Shaping a nanobody against the kinase BtrW

The site on BtrW, a serine/threonine-protein kinase from Roseovarius, poses a problem of mixed chemistry. Its helices display greasy leucines and phenylalanines among glutamates, aspartates and arginines, so a binder has to cover nonpolar surface without leaving the neighboring charges buried and unpartnered.

Target sequence: MIPDPAGQHLTLHTRASNLAVREVLARTRDWLHACAMPDEACGTVELVLAEALNNIVEHAYPPETPGDIQIALALHPARLVAILSDQGAALPGLCPPDGLLPEHDVARGALPEGGFGWFLIRDLTDRIDYRRAAGCNHLTLEFHRAPL

Starting nanobody (VHH) sequence: EVQLVESGGGVVQPGGSLRLSCAASGFSFSYRRMHWVRQAPGKGPEWVSSIKVGGDNTLYADSVKGRFTISRDNSKNTLYLQMNSLRPEDTALYYCARTGFYYDGGRVTGVWWDYSSQGTLVTVSS

In silico complex, binder last:
């Protein structure tokens, strides 16, 4: 599939490895800029995707046998939707960790599950949805898109 | 430089109302979830309320549910807290906040409240 940098959609396929994730994030960043997304918004999307993709790399597949990840991005008038799909192990409990923000400073390891990455993901998105179906994980992340 | 400037605090009788404002600059306000946090004299910070970017999903601490309403105007980069039916225990310094994140090795390792330096004081007294 050939990405359309100025279009409404971008779909990327990659291996679940650290190097491949960096390449996907770079291509995503270029596409978002081509779609005229403001720089800080592009940075926010990149941070969220980095945490979500790194979670897949670290937890969905054994390190010695990485599988594939599909990243589908879609621009809508008021939101950006990202869907991350893999065939690795399901999330524990079949749901993303709760992302309620802390009442005070929280050090790493004080959270019940998912660490601070899930707080970042929840804080910087409008909606998170996780679905396990037919041996696949699908994580949907929705970002608010401010008017130009 | 990130700036969050609160206003609208004051002295009010129990049962009264106040509306707090927070003017934001130096970041993309319309892309960030925002929060109100308060600190009563001699106590630690207490989360009060949060609002998503689009303004359509709000969360409240149990102690303020039904009395406080958080809202935002992204065109003015402004966050609001409408406080009704105020009680003496609502006396506190109120801050608007976003979250900050600590990174180590390219991963998020911690989270904290990113406050202004000032806040706005609400005093509820009979």
């Amino acid at each position: 599939m050939i990405p359309d940098p100025a279009g409404q959609h971008l779909t990327l396929h990659t291996r679940a490895s650290n190097l491949a994730v960096r390449e996907v994030l770079a291509r995503t960043r270029d596409w978002l800029h081509a779609c005229a997304m403001p720089d800080e918004a592009c940075g926010t999307v990149e941070l969220v995707l980095a945490e979500a993709l790194n979670n897949i790399v670290e937890h969905a597949y054994p390190p010695e046998t990485p599988g594939d990840i599909q990243i589908a991005l879609a621009l809508h008038p008021a939101r950006l939707v990202a869907i991350l799909s893999d065939q690795g192990a399901a999330l524990p409990g079949l749901c993303p960790p709760d992302g309620l923000l802390p009442e005070h400073d929280v050090a790493r390891g004080a959270l019940p599950e998912g660490g601070f990455g899930w707080f970042l993901i929840r804080d910087l998105t409008d909606r998170i949805d996780y679905r396990r179906a037919a041996g696949c994980n699908h994580l949907t992340l929705e970002f608010h898109r401010a008017p130009l | 430089e990130v700036q969050l400037v609160e206003s609208g605090g004051g002295v009010v009788q129990p049962g009264g109302s106040l509306r707090l404002s927070c003017a934001a600059s130096g970041f993309s306000f319309s892309y960030r979830r925002m929060h109100w946090v308060r600190q009563a004299p001699g106590k630690g910070p207490e989360w009060v309320s949060s609002i998503k970017v689009g303004g359509d999903n709000t969360l409240y601490a149990d102690s303020v549910k039904g009395r406080f309403t958080i809202s935002r105007d992204n065109s003015k980069n402004t966050l609001y807290l409408q406080m009704n039916s105020l009680r003496p225990e609502d006396t506190a310094l109120y801050y608007c906040a976003r979250t900050g994140f600590y990174y180590d090795g390219g991963r998020v390792t911690g989270v904290w409240w990113d406050y202004s330096s000032q806040g706005t004081l609400v005093t509820v007294s009979s």

All structures and outcomes here are a model's predictions, plausible but not measured. Residues are numbered sequentially along each chain, not by an antibody scheme. Mutations are always in the binder, and each candidate is built on, and compared with, the best design so far.

Q: Valine 53 rests against target His144, and tryptophan 113 against target Pro102. What happens on changing valine 53 to proline and tryptophan 113 to phenylalanine?

A: Predicted binding is essentially unchanged, and the starting design stays. The binder shifts, bringing Phe113 onto target Val106, Ala107 and Arg108, while Pro53 only grazes target Asp123 and Leu124. The mutations could each be neutral, or they could cancel.

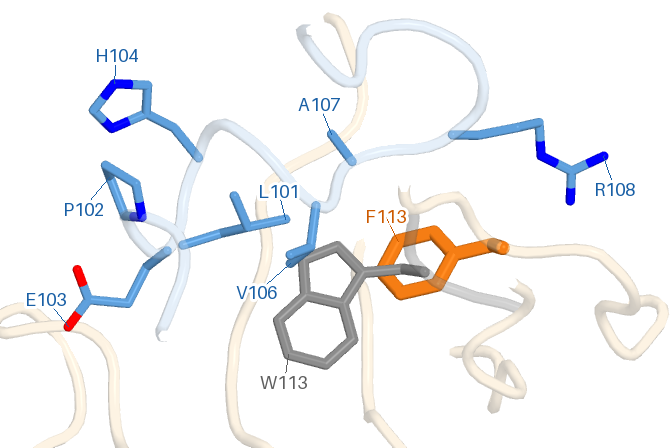
Tryptophan 113 to phenylalanine near target Pro102, Val106, Ala107 and Arg108, with the old side chain gray, the new one orange and target residues blue. Only one of the repeated predictions is pictured each time, with dashes for its possible hydrogen bonds; some don't hold up in repeat predictions, and the text doesn't count them.

Q: With valine 53 lying against target His144, what does valine 53 to tyrosine do?

A: The calculation has no real preference, so valine stays. Tyr53 meets the same histidine, and its larger ring finds no additional partner.

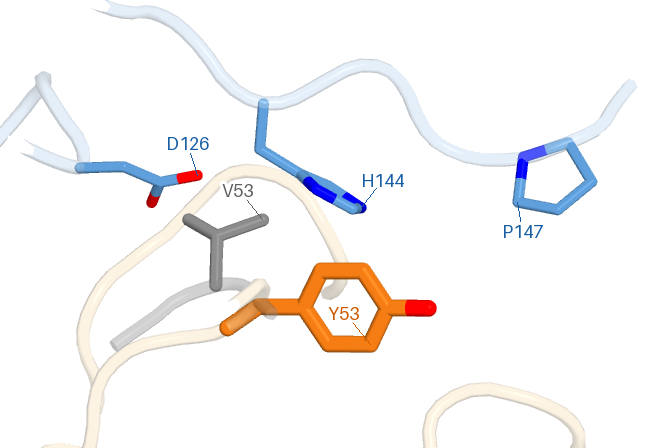
Valine 53 to tyrosine, with target Asp126, His144 and Pro147.

Q: Tyrosine 31 contacts target Ala41, His144, Arg145 and Ala146, hydrogen bonding to the Ala146 backbone. Phenylalanine 101 covers target Phe119, Leu120 and Asp123. How about tyrosine 31 to phenylalanine with phenylalanine 101 to methionine?

A: Predicted binding is weaker, and the model cannot place this candidate reliably. Losing the hydrogen-bonding hydroxyl at 31 or the rigid ring at 101 could be responsible.

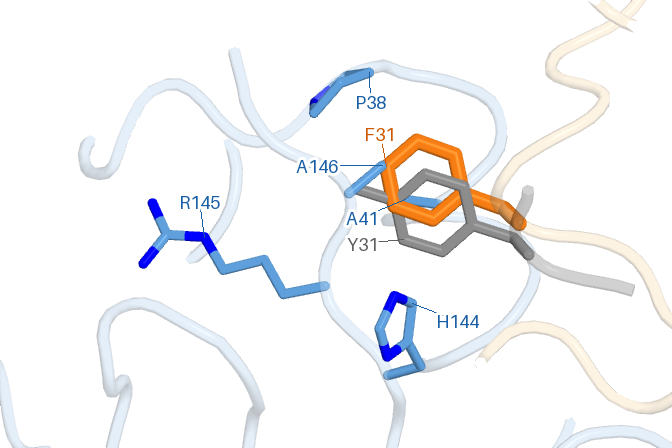
Tyrosine 31 to phenylalanine, with target Ala41, His144, Arg145 and Ala146.

Q: What about valine 53 to proline alone, at the contact with target His144?

A: The modelled interaction gets stronger, and Pro53 is carried forward. It keeps the histidine contact, and in a shifted pose binder Tyr31 reaches target Pro38 and binder Val111 reaches target Leu111. Proline restricts the backbone and may hold its loop in a useful shape. This suggests that Phe113 offset the benefit in the earlier pair.

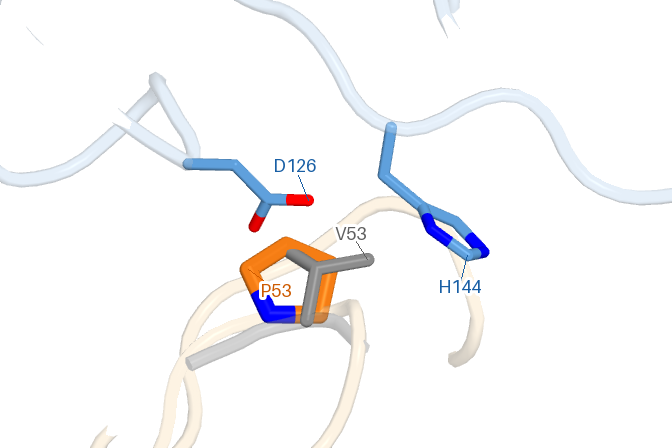
Valine 53 to proline, with target Asp126 and His144.

Q: Valine 108 nestles against target Glu51, Phe116 and Leu120, and its backbone hydrogen bonds to that glutamate. What follows from valine 108 to asparagine?

A: Predicted binding is reduced. Asn108 finds no lasting partner, the binder moves, and its Arg107 loses a salt bridge to target Glu51. A polar amide is probably a poor match for this greasy patch, where it would shed water with little in return.

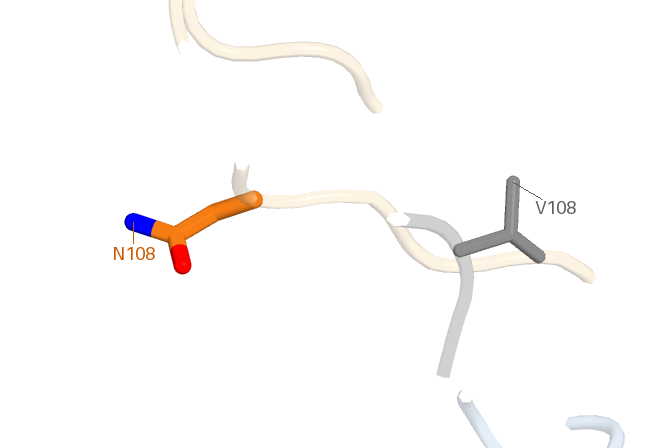
Valine 108 to asparagine, with the old binder laid onto the new pose and no target residue near enough to draw.

Q: Lysine 52 lies along target Asp126 and hydrogen bonds to its backbone. Arginine 107 forms salt bridges with target Glu51 and Glu58, touches Asn54 and hydrogen bonds to Asn55. How do lysine 52 to phenylalanine and arginine 107 to serine fare?

A: The pair is favored by the calculation, and both mutations are kept. Phe52 leans on target Asp126, while Ser107 only brushes target Arg22 and Asn54. The pose changes, with new hydrogen bonds from binder Arg33 to the target Thr125 backbone and from binder Tyr103 to target Glu46. This seating may outweigh the lost salt bridges, including that of binder Arg33 with target Asp123, though neither mutation can be credited alone.

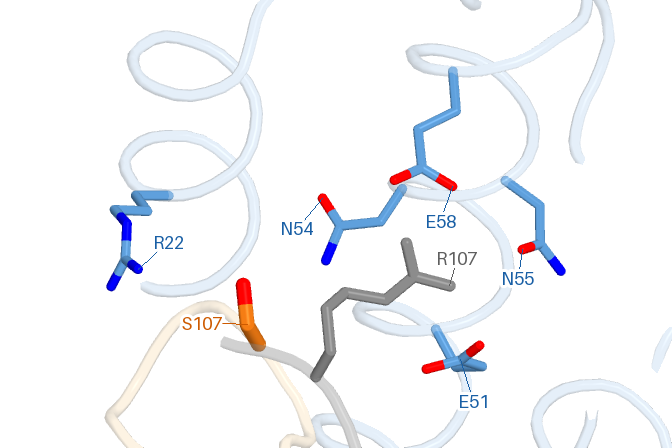
Arginine 107 to serine, with target Arg22, Glu51, Asn54, Asn55 and Glu58.

Q: Glycine 54 skims target His144, and the backbone of glycine 106 hydrogen bonds to target Asn54. What comes of glycine 54 to isoleucine with glycine 106 to arginine?

A: The modelled interaction gets weaker. Ile54 presses on the histidine and Arg106 keeps the backbone bond, but the new positive charge sits near target Arg22, which loses its salt bridge with binder Asp104. Repulsion is a likely cause, although bulk at 54 may contribute.

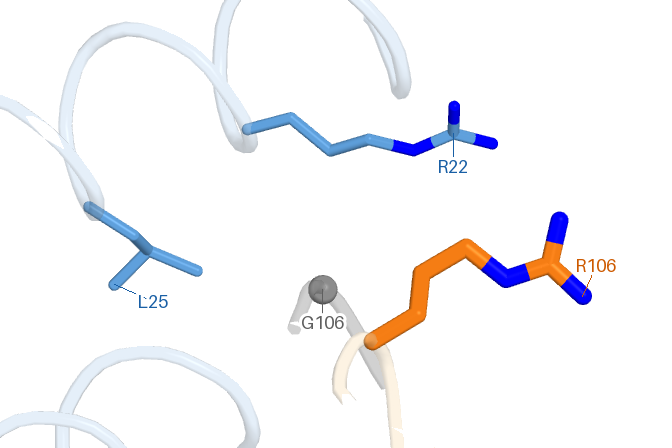
Glycine 106 to arginine, with target Arg22 and Leu25.

Q: Phenylalanine 52 rests on target Asp126, and glycine 110 lightly touches target Phe116. What is the effect of phenylalanine 52 to arginine with glycine 110 to asparagine?

A: This candidate is disfavored by the calculation. Arg52 hydrogen bonds to the target Asp126 backbone and Asn110 grazes target Gly109, while binder Arg33 loses its bond to the target Arg122 backbone. With gains elsewhere too, the contacts do not clearly explain the result.

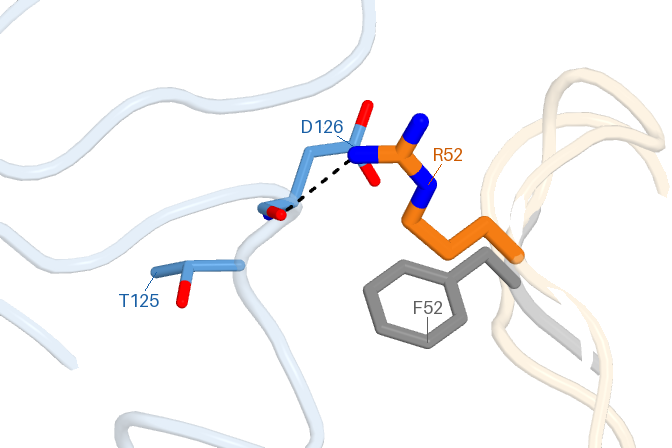
Phenylalanine 52 to arginine, with target Thr125 and Asp126.

Q: Phenylalanine 101 now sits among target Leu47, Leu120 and Leu124. Tyrosine 103 covers target Glu46, Leu47 and Ala50, hydrogen bonding to the glutamate. What about phenylalanine 101 to isoleucine with tyrosine 103 to leucine?

A: Predicted binding is much weaker. Ile101 no longer reaches target Leu124, and Leu103 makes only faint contact with target Leu47. Binder Asp104 and Gly106 also lose their polar links to the target, so one or both rings may help position the whole loop.

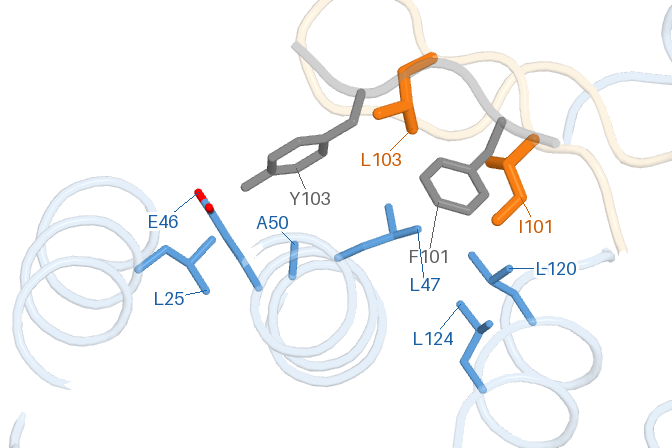
Phenylalanine 101 to isoleucine and tyrosine 103 to leucine, with target Glu46, Leu47, Ala50, Leu120 and Leu124.

Q: Glycine 105 is just within reach of target Arg22, Leu25 and Glu46, as threonine 109 is of target Phe116. How does glycine 105 to tryptophan with threonine 109 to lysine turn out?

A: Predicted binding is reduced. Trp105 lies against target Arg22 and Lys109 stays marginal, but binder Tyr103 loses its hold on target Glu46 and Ala50. The bulky tryptophan may gain its contact by displacing this neighbor.

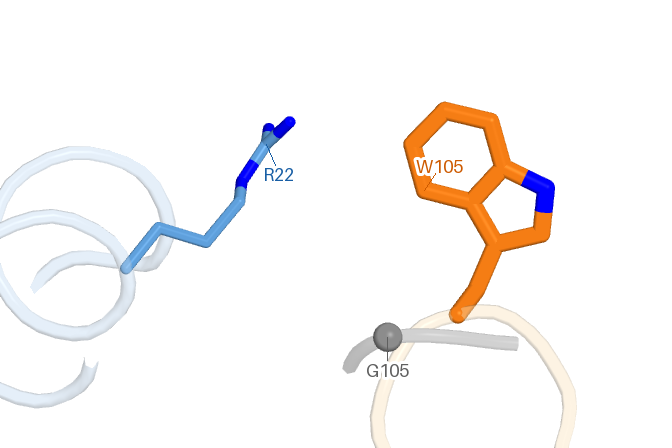
Glycine 105 to tryptophan beside target Arg22, with the old binder laid onto the new pose.

Q: Valine 108 now contacts target Leu120, and threonine 109 grazes target Phe116. What results from valine 108 to asparagine with threonine 109 to tryptophan?

A: The calculation strongly disfavors the pair and finds no dependable binding arrangement. Asn108 is already unfavorable alone, so it probably contributes, while the share of Trp109 is unknown.

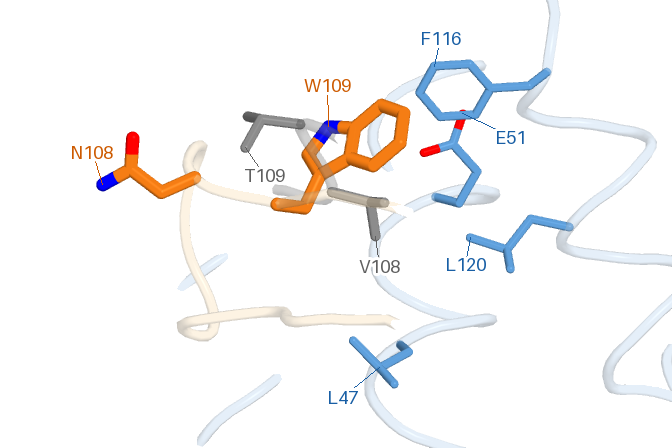
Valine 108 to asparagine and threonine 109 to tryptophan, laid onto the earlier design's pose, with target Leu47, Glu51, Phe116 and Leu120.

Q: Glycine 54 has only a glancing contact with target His144. What does glycine 54 to glutamate do?

A: The modelled interaction gets far weaker, and the binder's placement becomes too uncertain to read contacts from. The added carboxylate may be repelled by nearby target Asp126, or the loop may not accommodate a long side chain.

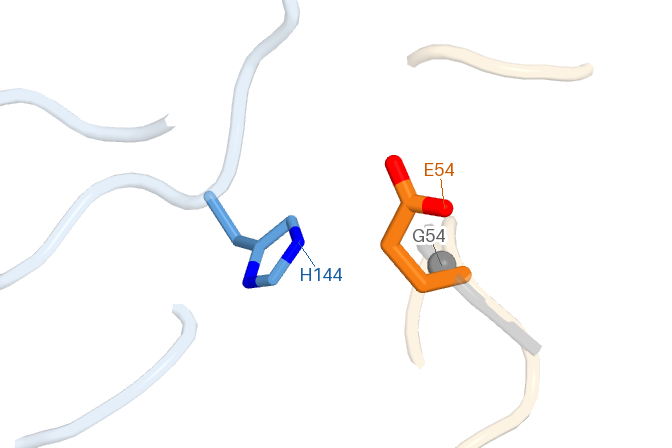
Glycine 54 to glutamate, with target His144.

Q: Phenylalanine 27 brushes target Glu40, and phenylalanine 101 meets target Leu47, Leu120 and Leu124. What happens with phenylalanine 27 to tyrosine and phenylalanine 101 to valine?

A: Predicted binding is about the same, and neither mutation is kept. Tyr27 remains peripheral. Val101 gives up target Leu124, but binder Tyr102, Val111 and Trp113 gain nonpolar contacts that may compensate. A ring at 101 thus seems dispensable here, which points toward Tyr103 as the costlier loss when both rings are replaced.

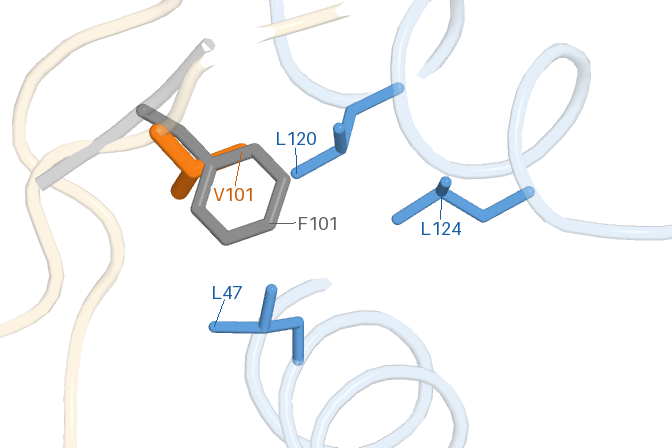
Phenylalanine 101 to valine, with target Leu47, Leu120 and Leu124.

Q: Phenylalanine 52 lies against target Asp126, and glycine 54 skims target His144. How about phenylalanine 52 to tryptophan with glycine 54 to alanine?

A: Predicted binding is improved, making this the best design so far. Trp52 both rests on target Asp126 and hydrogen bonds to its backbone, while Ala54 still hardly meets the histidine. Binder Val111 gains a backbone-to-backbone hydrogen bond with target Leu111, though binder Phe101 leaves target Leu120. Tryptophan may help by combining a broad ring with a hydrogen bond donor, but its effect is not separated from alanine's.

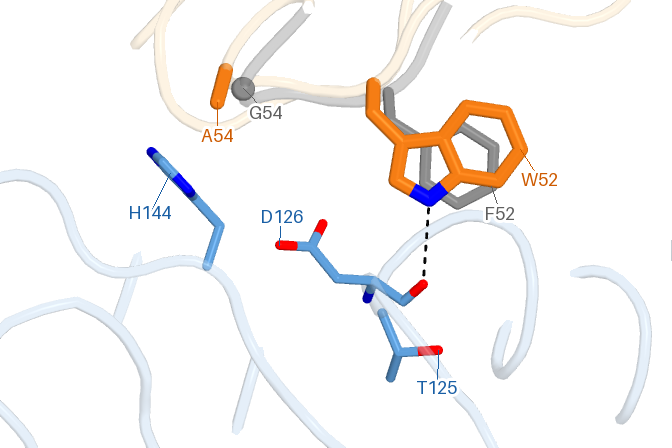
Phenylalanine 52 to tryptophan and glycine 54 to alanine, with target Thr125, Asp126 and His144.

Q: Proline 53 contacts target His144, and tyrosine 115 lies against target Arg108. What follows from proline 53 to serine with tyrosine 115 to asparagine?

A: Predicted binding is greatly reduced. Ser53 keeps the histidine contact and adds a hydrogen bond to target Asp126, but Asn115 merely grazes target Val106, and binder Tyr31 comes away from target His144. A looser loop, the missing ring at 115, or both may outweigh the new bond.

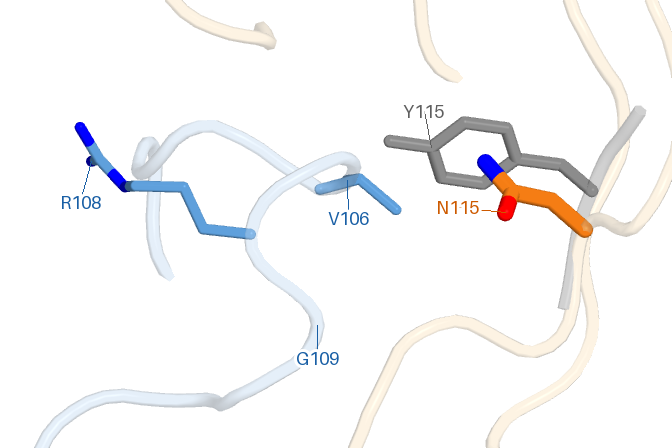
Tyrosine 115 to asparagine, with target Val106, Arg108 and Gly109.

Q: Phenylalanine 101 touches target Leu47 and Leu124, while glycine 105 lies at the fringe of target Arg22, Leu25, Arg29 and Glu46. How do phenylalanine 101 to leucine and glycine 105 to histidine fare?

A: They are heavily disfavored by the calculation, which yields no trustworthy pose. Since valine is tolerated at 101 in another pair, and the candidate with tryptophan at 105 also loses ground, crowding at 105 is a plausible but unproven cause.

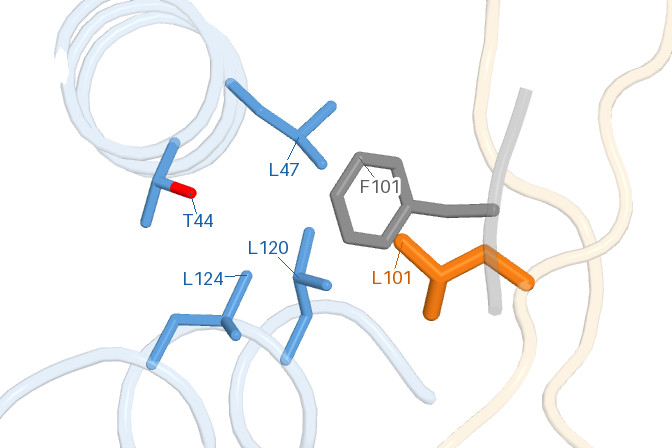
Phenylalanine 101 to leucine, with target Thr44, Leu47, Leu120 and Leu124.

Q: Tryptophan 113 now spans target Val106, Leu111 and Phe119. What does tryptophan 113 to phenylalanine do by itself?

A: Predicted binding is far weaker. Phe113 holds no consistent contact, and binder Val111 loses both its packing and its backbone bond with target Leu111. The larger ring system seems necessary to bridge this nonpolar patch and support the neighboring backbone pairing.

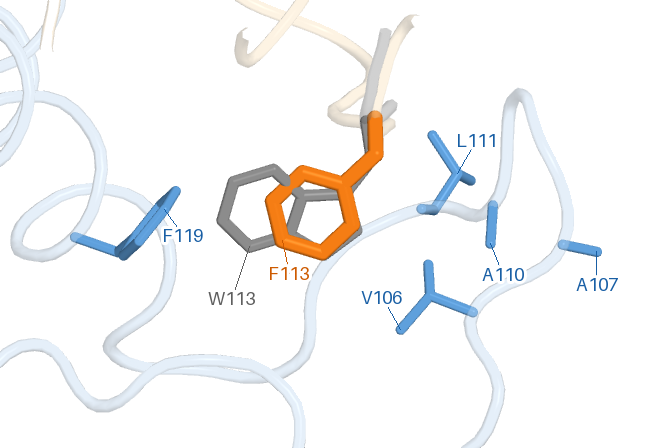
Tryptophan 113 to phenylalanine, with target Val106, Leu111 and Phe119.

Q: Tryptophan 52 rests on target Asp126 and bonds to its backbone, while tryptophan 113 covers target Val106, Leu111 and Phe119. What about tryptophan 52 to asparagine together with tryptophan 113 to phenylalanine?

A: The modelled interaction gets much weaker. Asn52 hydrogen bonds to target Asp126 without the ring's packing, Phe113 retains only target Val106, and binder Val111 again loses its backbone bond. Phe113 alone causes a large predicted drop, so the cost of Asn52 is uncertain.

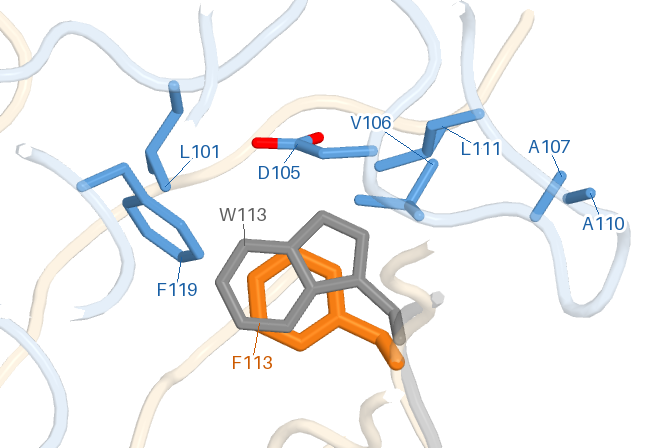
Tryptophan 113 to phenylalanine, with target Val106, Ala107, Ala110, Leu111 and Phe119.

The best design overall differs from the start by lysine 52 to tryptophan, valine 53 to proline, glycine 54 to alanine and arginine 107 to serine. Its predicted binding is far stronger than the start's, and its interface is modelled with moderate confidence.

Final sequence: EVQLVESGGGVVQPGGSLRLSCAASGFSFSYRRMHWVRQAPGKGPEWVSSIWPAGDNTLYADSVKGRFTISRDNSKNTLYLQMNSLRPEDTALYYCARTGFYYDGGSVTGVWWDYSSQGTLVTVSS

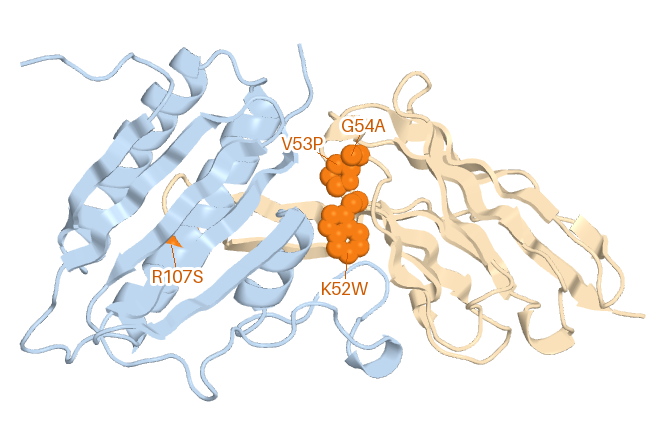
The whole final complex, with the target pale blue, the binder pale orange and the side chains that differ from the start as orange spheres.

Against this target, the predictions favor nonpolar side chains fitted to the greasy patches. The clearest cases are binder Val108, against target Leu47, Glu51 and Leu120, and the large ring of binder Trp113, across target Val106, Leu111 and Phe119. Binder position 101 also faces leucines and accepts phenylalanine or, in one pairing, valine. Beside target Asp126 and His144, the calculation favors a rigid proline at binder position 53, flanked by a hydrogen-bonding tryptophan at 52 and a small residue at 54.

Paired mutations suggest, less firmly, keeping the binder's tyrosines: Tyr31 by target His144 and Ala146, Tyr103 by target Glu46, and Tyr115 on target Arg108. In the final model, target charges also find partners, with Glu40 meeting binder Arg32 and Arg98, Asp123 meeting binder His35 and Thr99, and Arg22 meeting binder Asp104. Salt bridges from binder position 107 appear dispensable.

The predictions argue against a polar amide at binder position 108, a smaller ring at 113 and glutamate at 54, and more tentatively against bulk at 105 and positive charge at 106. A new contact tends to count for little in the calculation when it comes at the expense of well-placed neighbors.